# Fitting a nanobody to an S1 domain of RRP5

This site on an S1 motif domain of RRP5, an rRNA biogenesis protein from Arabidopsis thaliana, poses a mixed chemical problem. Aromatic and aliphatic side chains lie exposed among acidic and basic ones, so a binder must cover greasy surface without burying charges that have no partner. All structures and binding effects described here were computed, and none was measured.

Target sequence: GDMISGRIRRVEPFGLFIDIDQTGMVGLCHISQLSDDRMENVQARYKAGESVRAKILKLDEEKKRISLGMK

Starting nanobody: DVQLVESGGGLVQAGGSLRLSCAASGFTISEYFVYWGRQAPGKGREWVSDIRSDDGKKYYASSVKGRFTISRDNAKNTLYLQMNNLKPEDTALYYCVKVDWDAYDPSSVWGQGTQVTVSS

Computed backbone of the complex, before any changes:
């Protein structure tokens, strides 16, 4: 997976939607890919607008879905 | 119309079991990210479990791992959550969420939920 930078678009209980810089596209970082298993309250740790770096885990070109990792 | 309907909740004693169902209509459940969440009284929403649609792997919050089992019946278009060894802290409104994971405009559809109450 390639590394990207982005900004958190939305914080959800299941993970983060991240605006990927300079692409106009949004990826999902599932809660299992954020950190160790102590991350039970994603909304307490992250806020919309925060800058992050992530690794591209999977691209589904047909459905236009981007999976991201932040471990 | 896209709809999620949860059922199977109720009152159960600590140590007991319940099986929740999330029936989907208006879309094929295996093609979308659909997960179980819960909200206890006075608490924020918590992700509980999901099945990744692309590889079928099952994921669980640490608080329920080993006690809850997620499954999906594609022929019935239904997601299940088998809850064993229930504890009072599992008391919550349990709901499922369909996530439209579009790289340009992601969105979510929520079920109304089914109440689970675990008495000591």
């Amino acid at each position: 997976g390639d590394m990207i930078s982005g900004r958190i678009r939305r914080v959800e209980p299941f993970g983060l939607f991240i605006d990927i810089d300079q692409t106009g596209m949004v990826g999902l970082c599932h809660i299992s890919q954020l950190s160790d298993d102590r991350m039970e309250n994603v909304q307490a740790r992250y806020k919309a607008g925060e800058s992050v770096r992530a690794k591209i885990l999977k691209l589904d070109e047909e459905k236009k879905r981007i999976s991201l990792g932040m471990k | 119309d896209v709809q999620l309907v949860e059922s199977g909740g109720g009152l159960v004693q600590a140590g007991g079991s319940l099986r929740l169902s999330c029936a989907a209509s208006g879309f094929t459940i295996s093609e979308y990210f659909v997960y179980w969440g819960r909200q206890a009284p006075g608490k924020g929403r918590e992700w509980v479990s999901d099945i990744r649609s692309d590889d079928g792997k099952k994921y669980y919050a640490s608080s329920v791992k080993g006690r809850f089992t997620i499954s999906r019946d594609n022929a019935k278009n239904t997601l299940y959550l088998q809850m064993n060894n229930l504890k009072p802290e599992d008391t919550a409104l349990y709901y499922c969420v369909k996530v439209d994971w579009d790289a340009y405009d992601p969105s979510s559809v929520w079920g109304q939920g089914t109440q689970v109450t675990v008495s000591s």

Numbering is sequential along each chain, with no antibody scheme. Initially, binder F33, Y35, W47 and V99 surrounded target F14, while CDR3 reached target F17, M25, L28 and R65. Each mutant was built from and compared with the incumbent, the best design so far.

## 1. A103F

A103F, in CDR3, was predicted to weaken binding and was dropped. Alanine had rested against target M25 and K64, its backbone hydrogen-bonded to those of target V26 and K64. The mutant could not be placed reliably, leaving the cause uncertain.

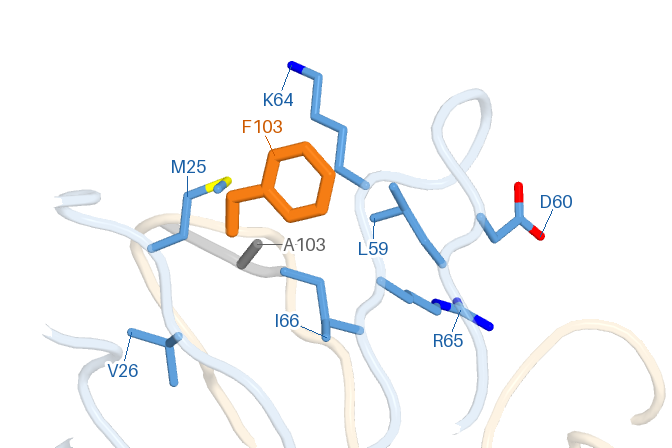
A103F near target M25, V26 and K64, with the old side chain gray, the new one orange and target residues blue. The close-ups each come from a single predicted structure, whose polar contacts are dashed; the discussion ignores those that don't recur across predictions.

## 2. A103Y

A103Y left predicted binding about the same, so the incumbent stayed. Tyrosine kept both backbone bonds and added contact with target R65 and I66, but binder W101 lost its backbone bond to target R65. Gains and losses may have cancelled.

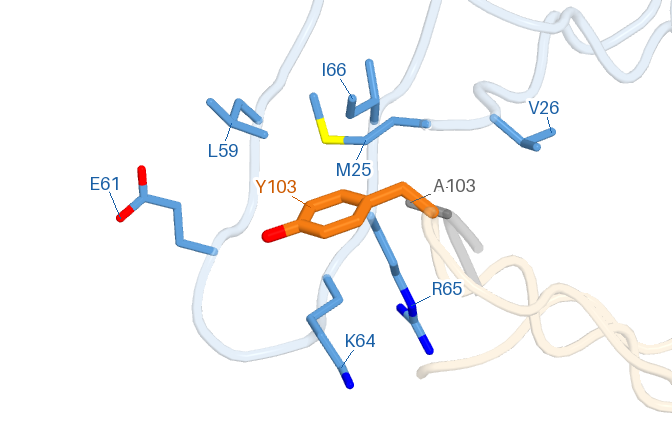
A103Y beside target M25, K64, R65 and I66.

## 3. P106Y

Farther along CDR3, P106Y was predicted to strengthen binding and was carried forward. Proline had touched target F17 and V26. Tyrosine lay against target F17 and R10 and hydrogen-bonded to target E12. A ring tipped with a hydroxyl plausibly suits this boundary between nonpolar and charged surface.

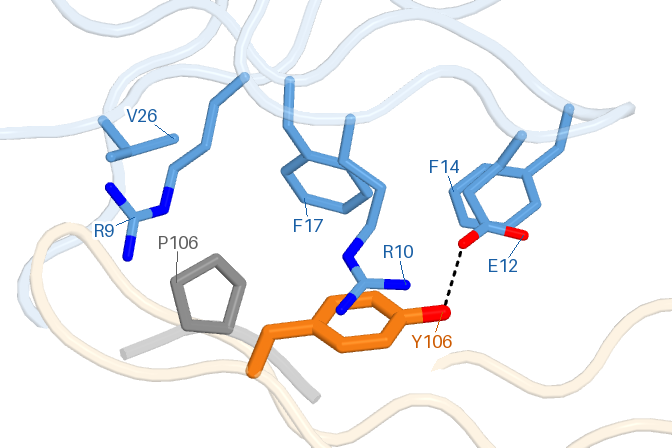
P106Y among target R10, E12 and F17.

## 4. D50L+Y106R

Combining D50L in CDR2 with Y106R gave a mutant predicted to bind far worse, and it was discarded. No dependable binding arrangement emerged. The changes removed the side chains that had hydrogen-bonded to target H30 and E12, but neither can be blamed separately.

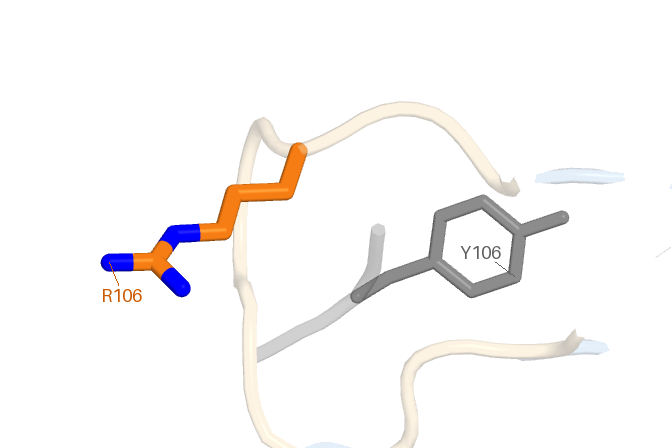
Y106R, with the old binder overlaid on the new pose and no target residue close enough to draw.

## 5. R52Y+W101I

R52Y in CDR2 plus W101I in CDR3 was predicted to weaken binding greatly, and neither was kept. Binder Y52 touched target H30 and Q33 but lacked arginine's hydrogen bond to target S32. Binder I101 still met target F17 and L28, yet lost both the packing and the backbone bond with target R65. The whole nanobody shifted, so the cause may not be local.

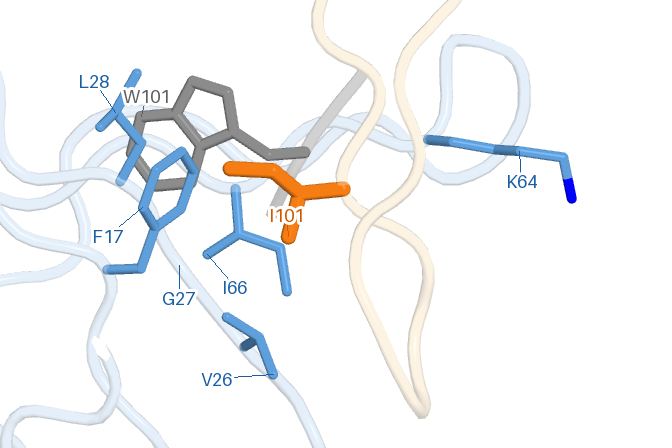
W101I near target F17, V26 and L28, with the old binder overlaid on the new pose.

## 6. F33L

In CDR1, F33L made no appreciable difference to predicted binding and was not adopted. Leucine touched target F14 as phenylalanine had, suggesting that this contact does not require an aromatic ring.

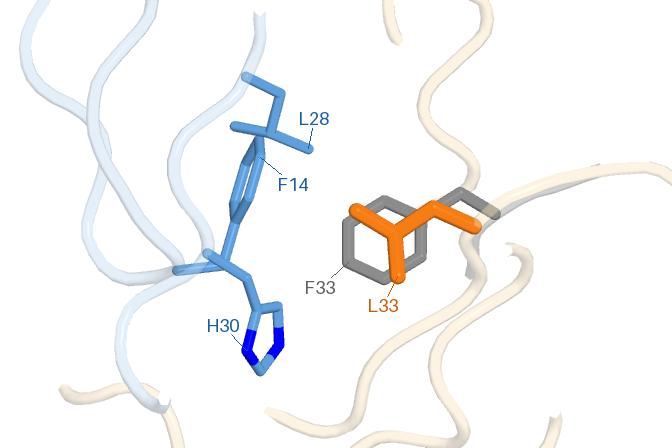
F33L beside target F14, L28 and H30.

## 7. F33W+A103F

The F33W+A103F mutant was predicted to bind worse and was set aside. Tryptophan extended beyond target F14 to L28 and H30, and phenylalanine added target K64 and R65. Meanwhile, binder Y104 lost contact with target M25 and K64. The larger residues may have gained surface at a neighbour's expense.

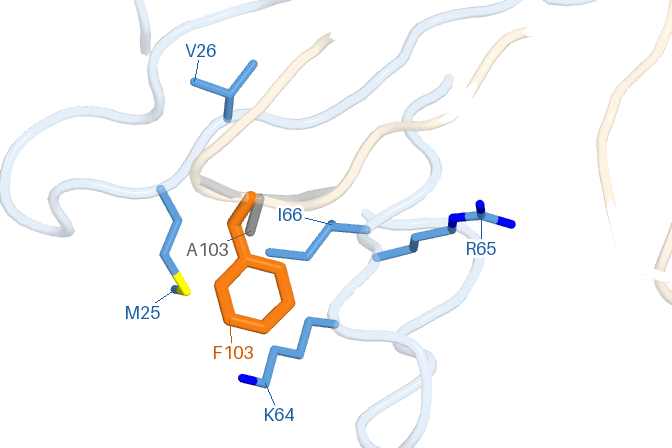
A103F with target M25, K64 and R65.

## 8. Y106E

Y106E was predicted to weaken binding sharply, so tyrosine stayed. Glutamate still touched target F17 and formed salt bridges with target R9 and R10, but the hydrogen bond to target E12 disappeared. Salt bridges probably could not repay the loss of the ring and the cost of bringing an acid near another acid.

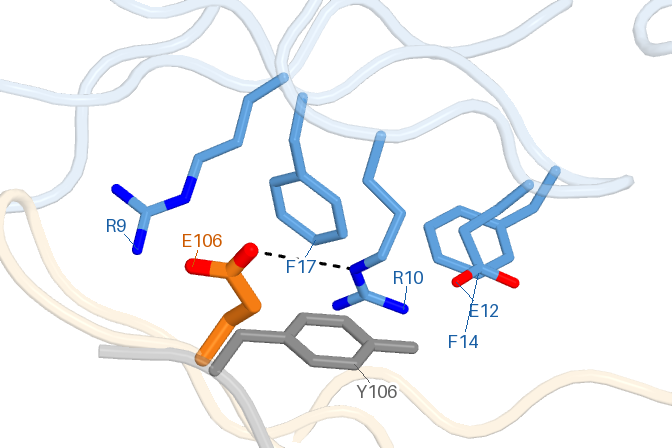
Y106E among target R9, R10, E12 and F17.

## 9. R52Q+Y106E

With R52Q+Y106E, the nanobody was predicted to bind far worse, and the incumbent held. Glutamine touched target H30 without bonding to S32, while glutamate paired with target R10. The binder moved, losing CDR3 backbone bonds to target K64 and R65. Given its effect alone, Y106E could account for the decline.

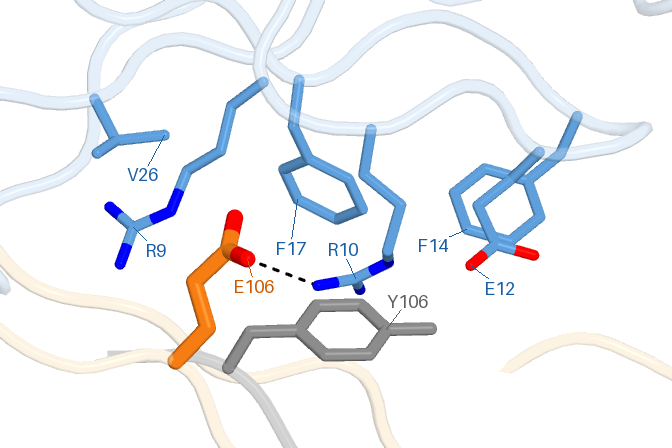
Y106E near target R10, E12 and F17.

## 10. Y35R

The CDR1 change Y35R was predicted to weaken binding severely and was rejected. Tyrosine had rested on target F14, and the mutant had no trustworthy placement. Putting a charge into this nonpolar cluster was probably costly.

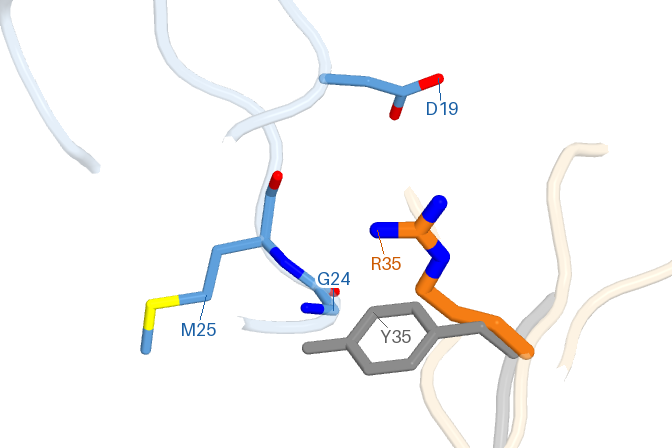
Y35R with target D19, G24 and M25, the old binder overlaid on the new pose.

## 11. S53K+Y59H

Together, the CDR2 changes S53K+Y59H left predicted binding essentially level and were not retained. Histidine preserved tyrosine's contacts with target H30 and S32. Where serine had grazed target R65, lysine brought positive charge near target K63 and R65. A salt bridge gained between binder D54 and target K58 may have offset that repulsion.

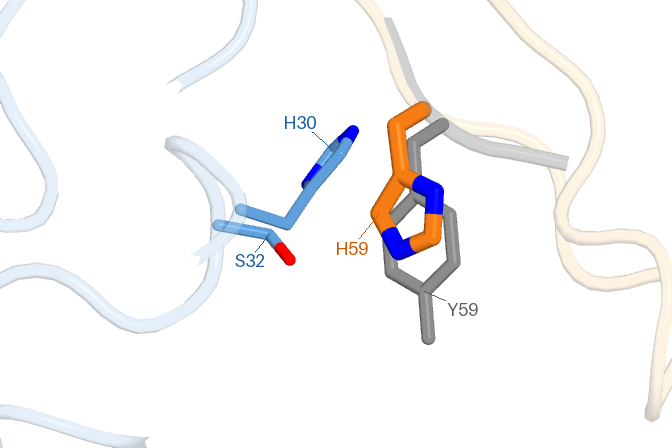
Y59H beside target H30 and S32.

## 12. R52S+W101Y

R52S+W101Y was predicted to bind better and became the incumbent. Serine gave up arginine's contacts with target H30 and S32. Tyrosine, like tryptophan, lay against target F17, L28 and R65 and kept the backbone bond to R65. These contacts do not explain the gain, and neither change was tested alone.

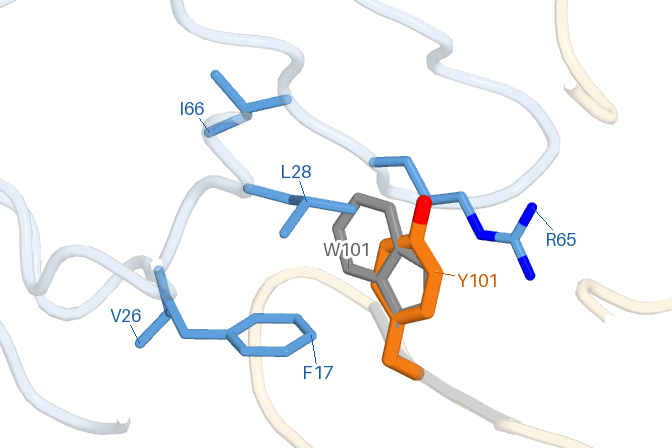
W101Y among target F17, L28 and R65.

## 13. F33W

On its own, F33W was predicted to weaken binding greatly, so phenylalanine remained. The larger ring again reached past target F14 to L28 and H30, while binder D50 lost its packing against target H30. Tryptophan may have crowded that polar pairing.

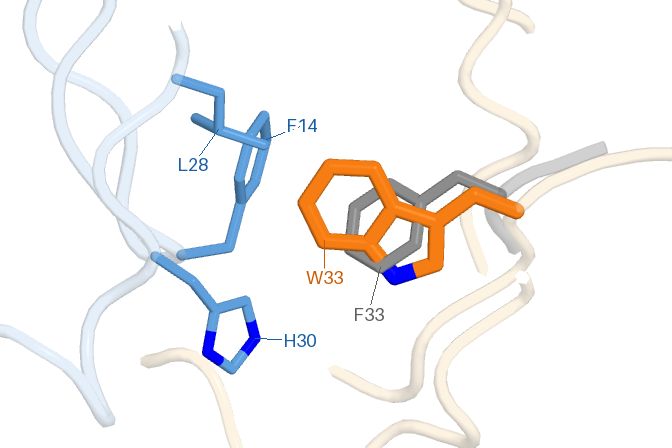
F33W near target F14, L28 and H30.

## 14. Y32D

The CDR1 mutant Y32D was predicted to bind worse and was dropped. Tyrosine had made no consistent target contact, and aspartate only brushed target R65. Binder S53 lost a hydrogen bond to that arginine, suggesting an indirect effect on the neighbouring loop.

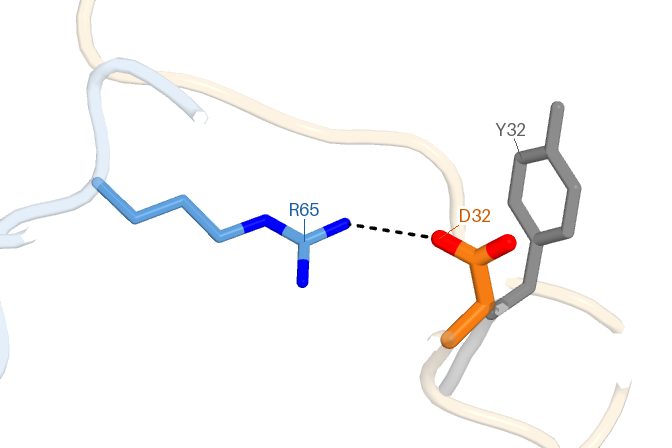
Y32D beside target R65.

## 15. F33L+A103F

Pairing F33L with A103F was predicted to weaken binding, leaving the incumbent in place. Leucine kept contact with target F14. Phenylalanine spread onto target L59, K64, R65 and I66, but binder Y104 lost target M25. Earlier single changes point to A103F as the likelier cause, although the tolerated A103Y shows that bulk alone is no explanation.

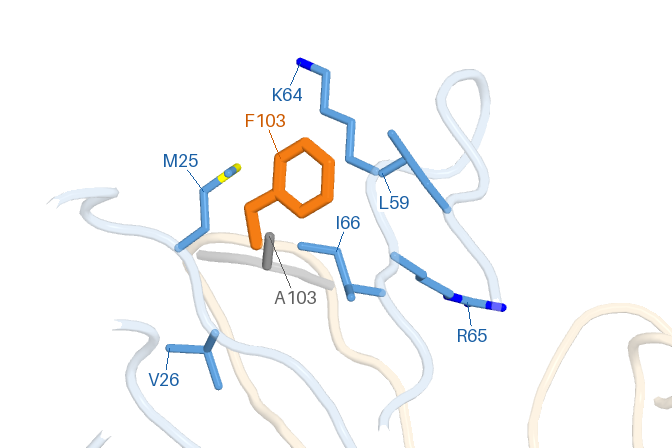
A103F among target M25, L59, K64, R65 and I66.

## 16. S52Q+Y59L

S52Q+Y59L, both in CDR2, was predicted to strengthen binding and was kept. Glutamine just reached target H30, where serine had made no lasting contact, and leucine touched target H30 and S32 more lightly than tyrosine had. Binder D54 exchanged a hydrogen bond to target S67 for a salt bridge with target K58. That bridge also appeared in mutants that did not improve, so the reason remains unclear.

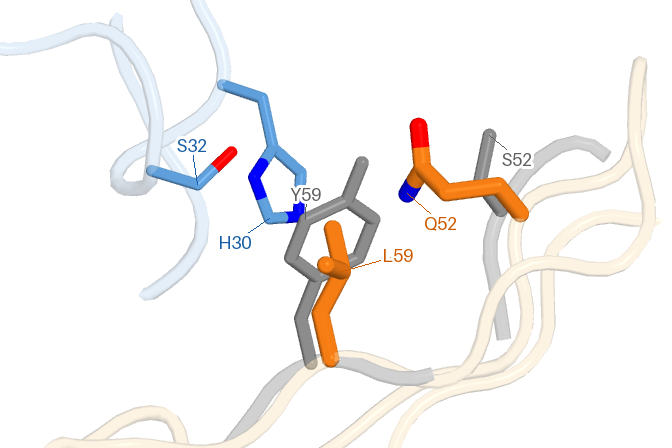
Y59L and S52Q beside target H30 and S32.

## What this target wants from a binder

Best design: DVQLVESGGGLVQAGGSLRLSCAASGFTISEYFVYWGRQAPGKGREWVSDIQSDDGKKLYASSVKGRFTISRDNAKNTLYLQMNNLKPEDTALYYCVKVDYDAYDYSSVWGQGTQVTVSS

It differed from the start by R52Q+Y59L+W101Y+P106Y and was predicted to bind far better, with a confidently modelled interface.

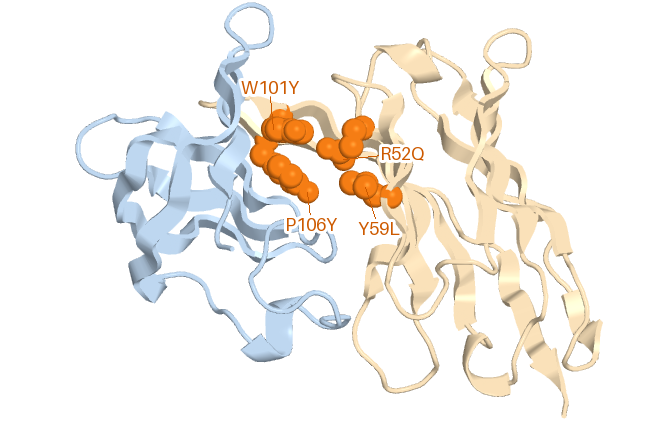
The final complex, with the target pale blue, the binder pale orange and side chains that differ from the start as orange spheres.

The predictions favor a largely nonpolar collar around target F14, built from binder F33, Y35, W47 and V99, with leucine tolerated at 33. In CDR3, they favor tyrosine at 106, whose ring and hydroxyl can serve target R10, F17 and E12 together. This was the only gain traced to a single change. An aromatic residue at binder 101 spanned target F17, L28 and R65, and alanine sufficed at 103, where the backbone made the hydrogen bonds.

In CDR2, the favored design paired binder D50 with target H30 and binder D54 with target K58, while binder Q52 and L59 made only light contact.

The predictions argue against tryptophan at binder 33, arginine at 35, aspartate at 32, phenylalanine at 103 and glutamate at 106, and against the pairs D50L+Y106R and R52Y+W101I. Added contacts, even salt bridges, were no guarantee of stronger predicted binding.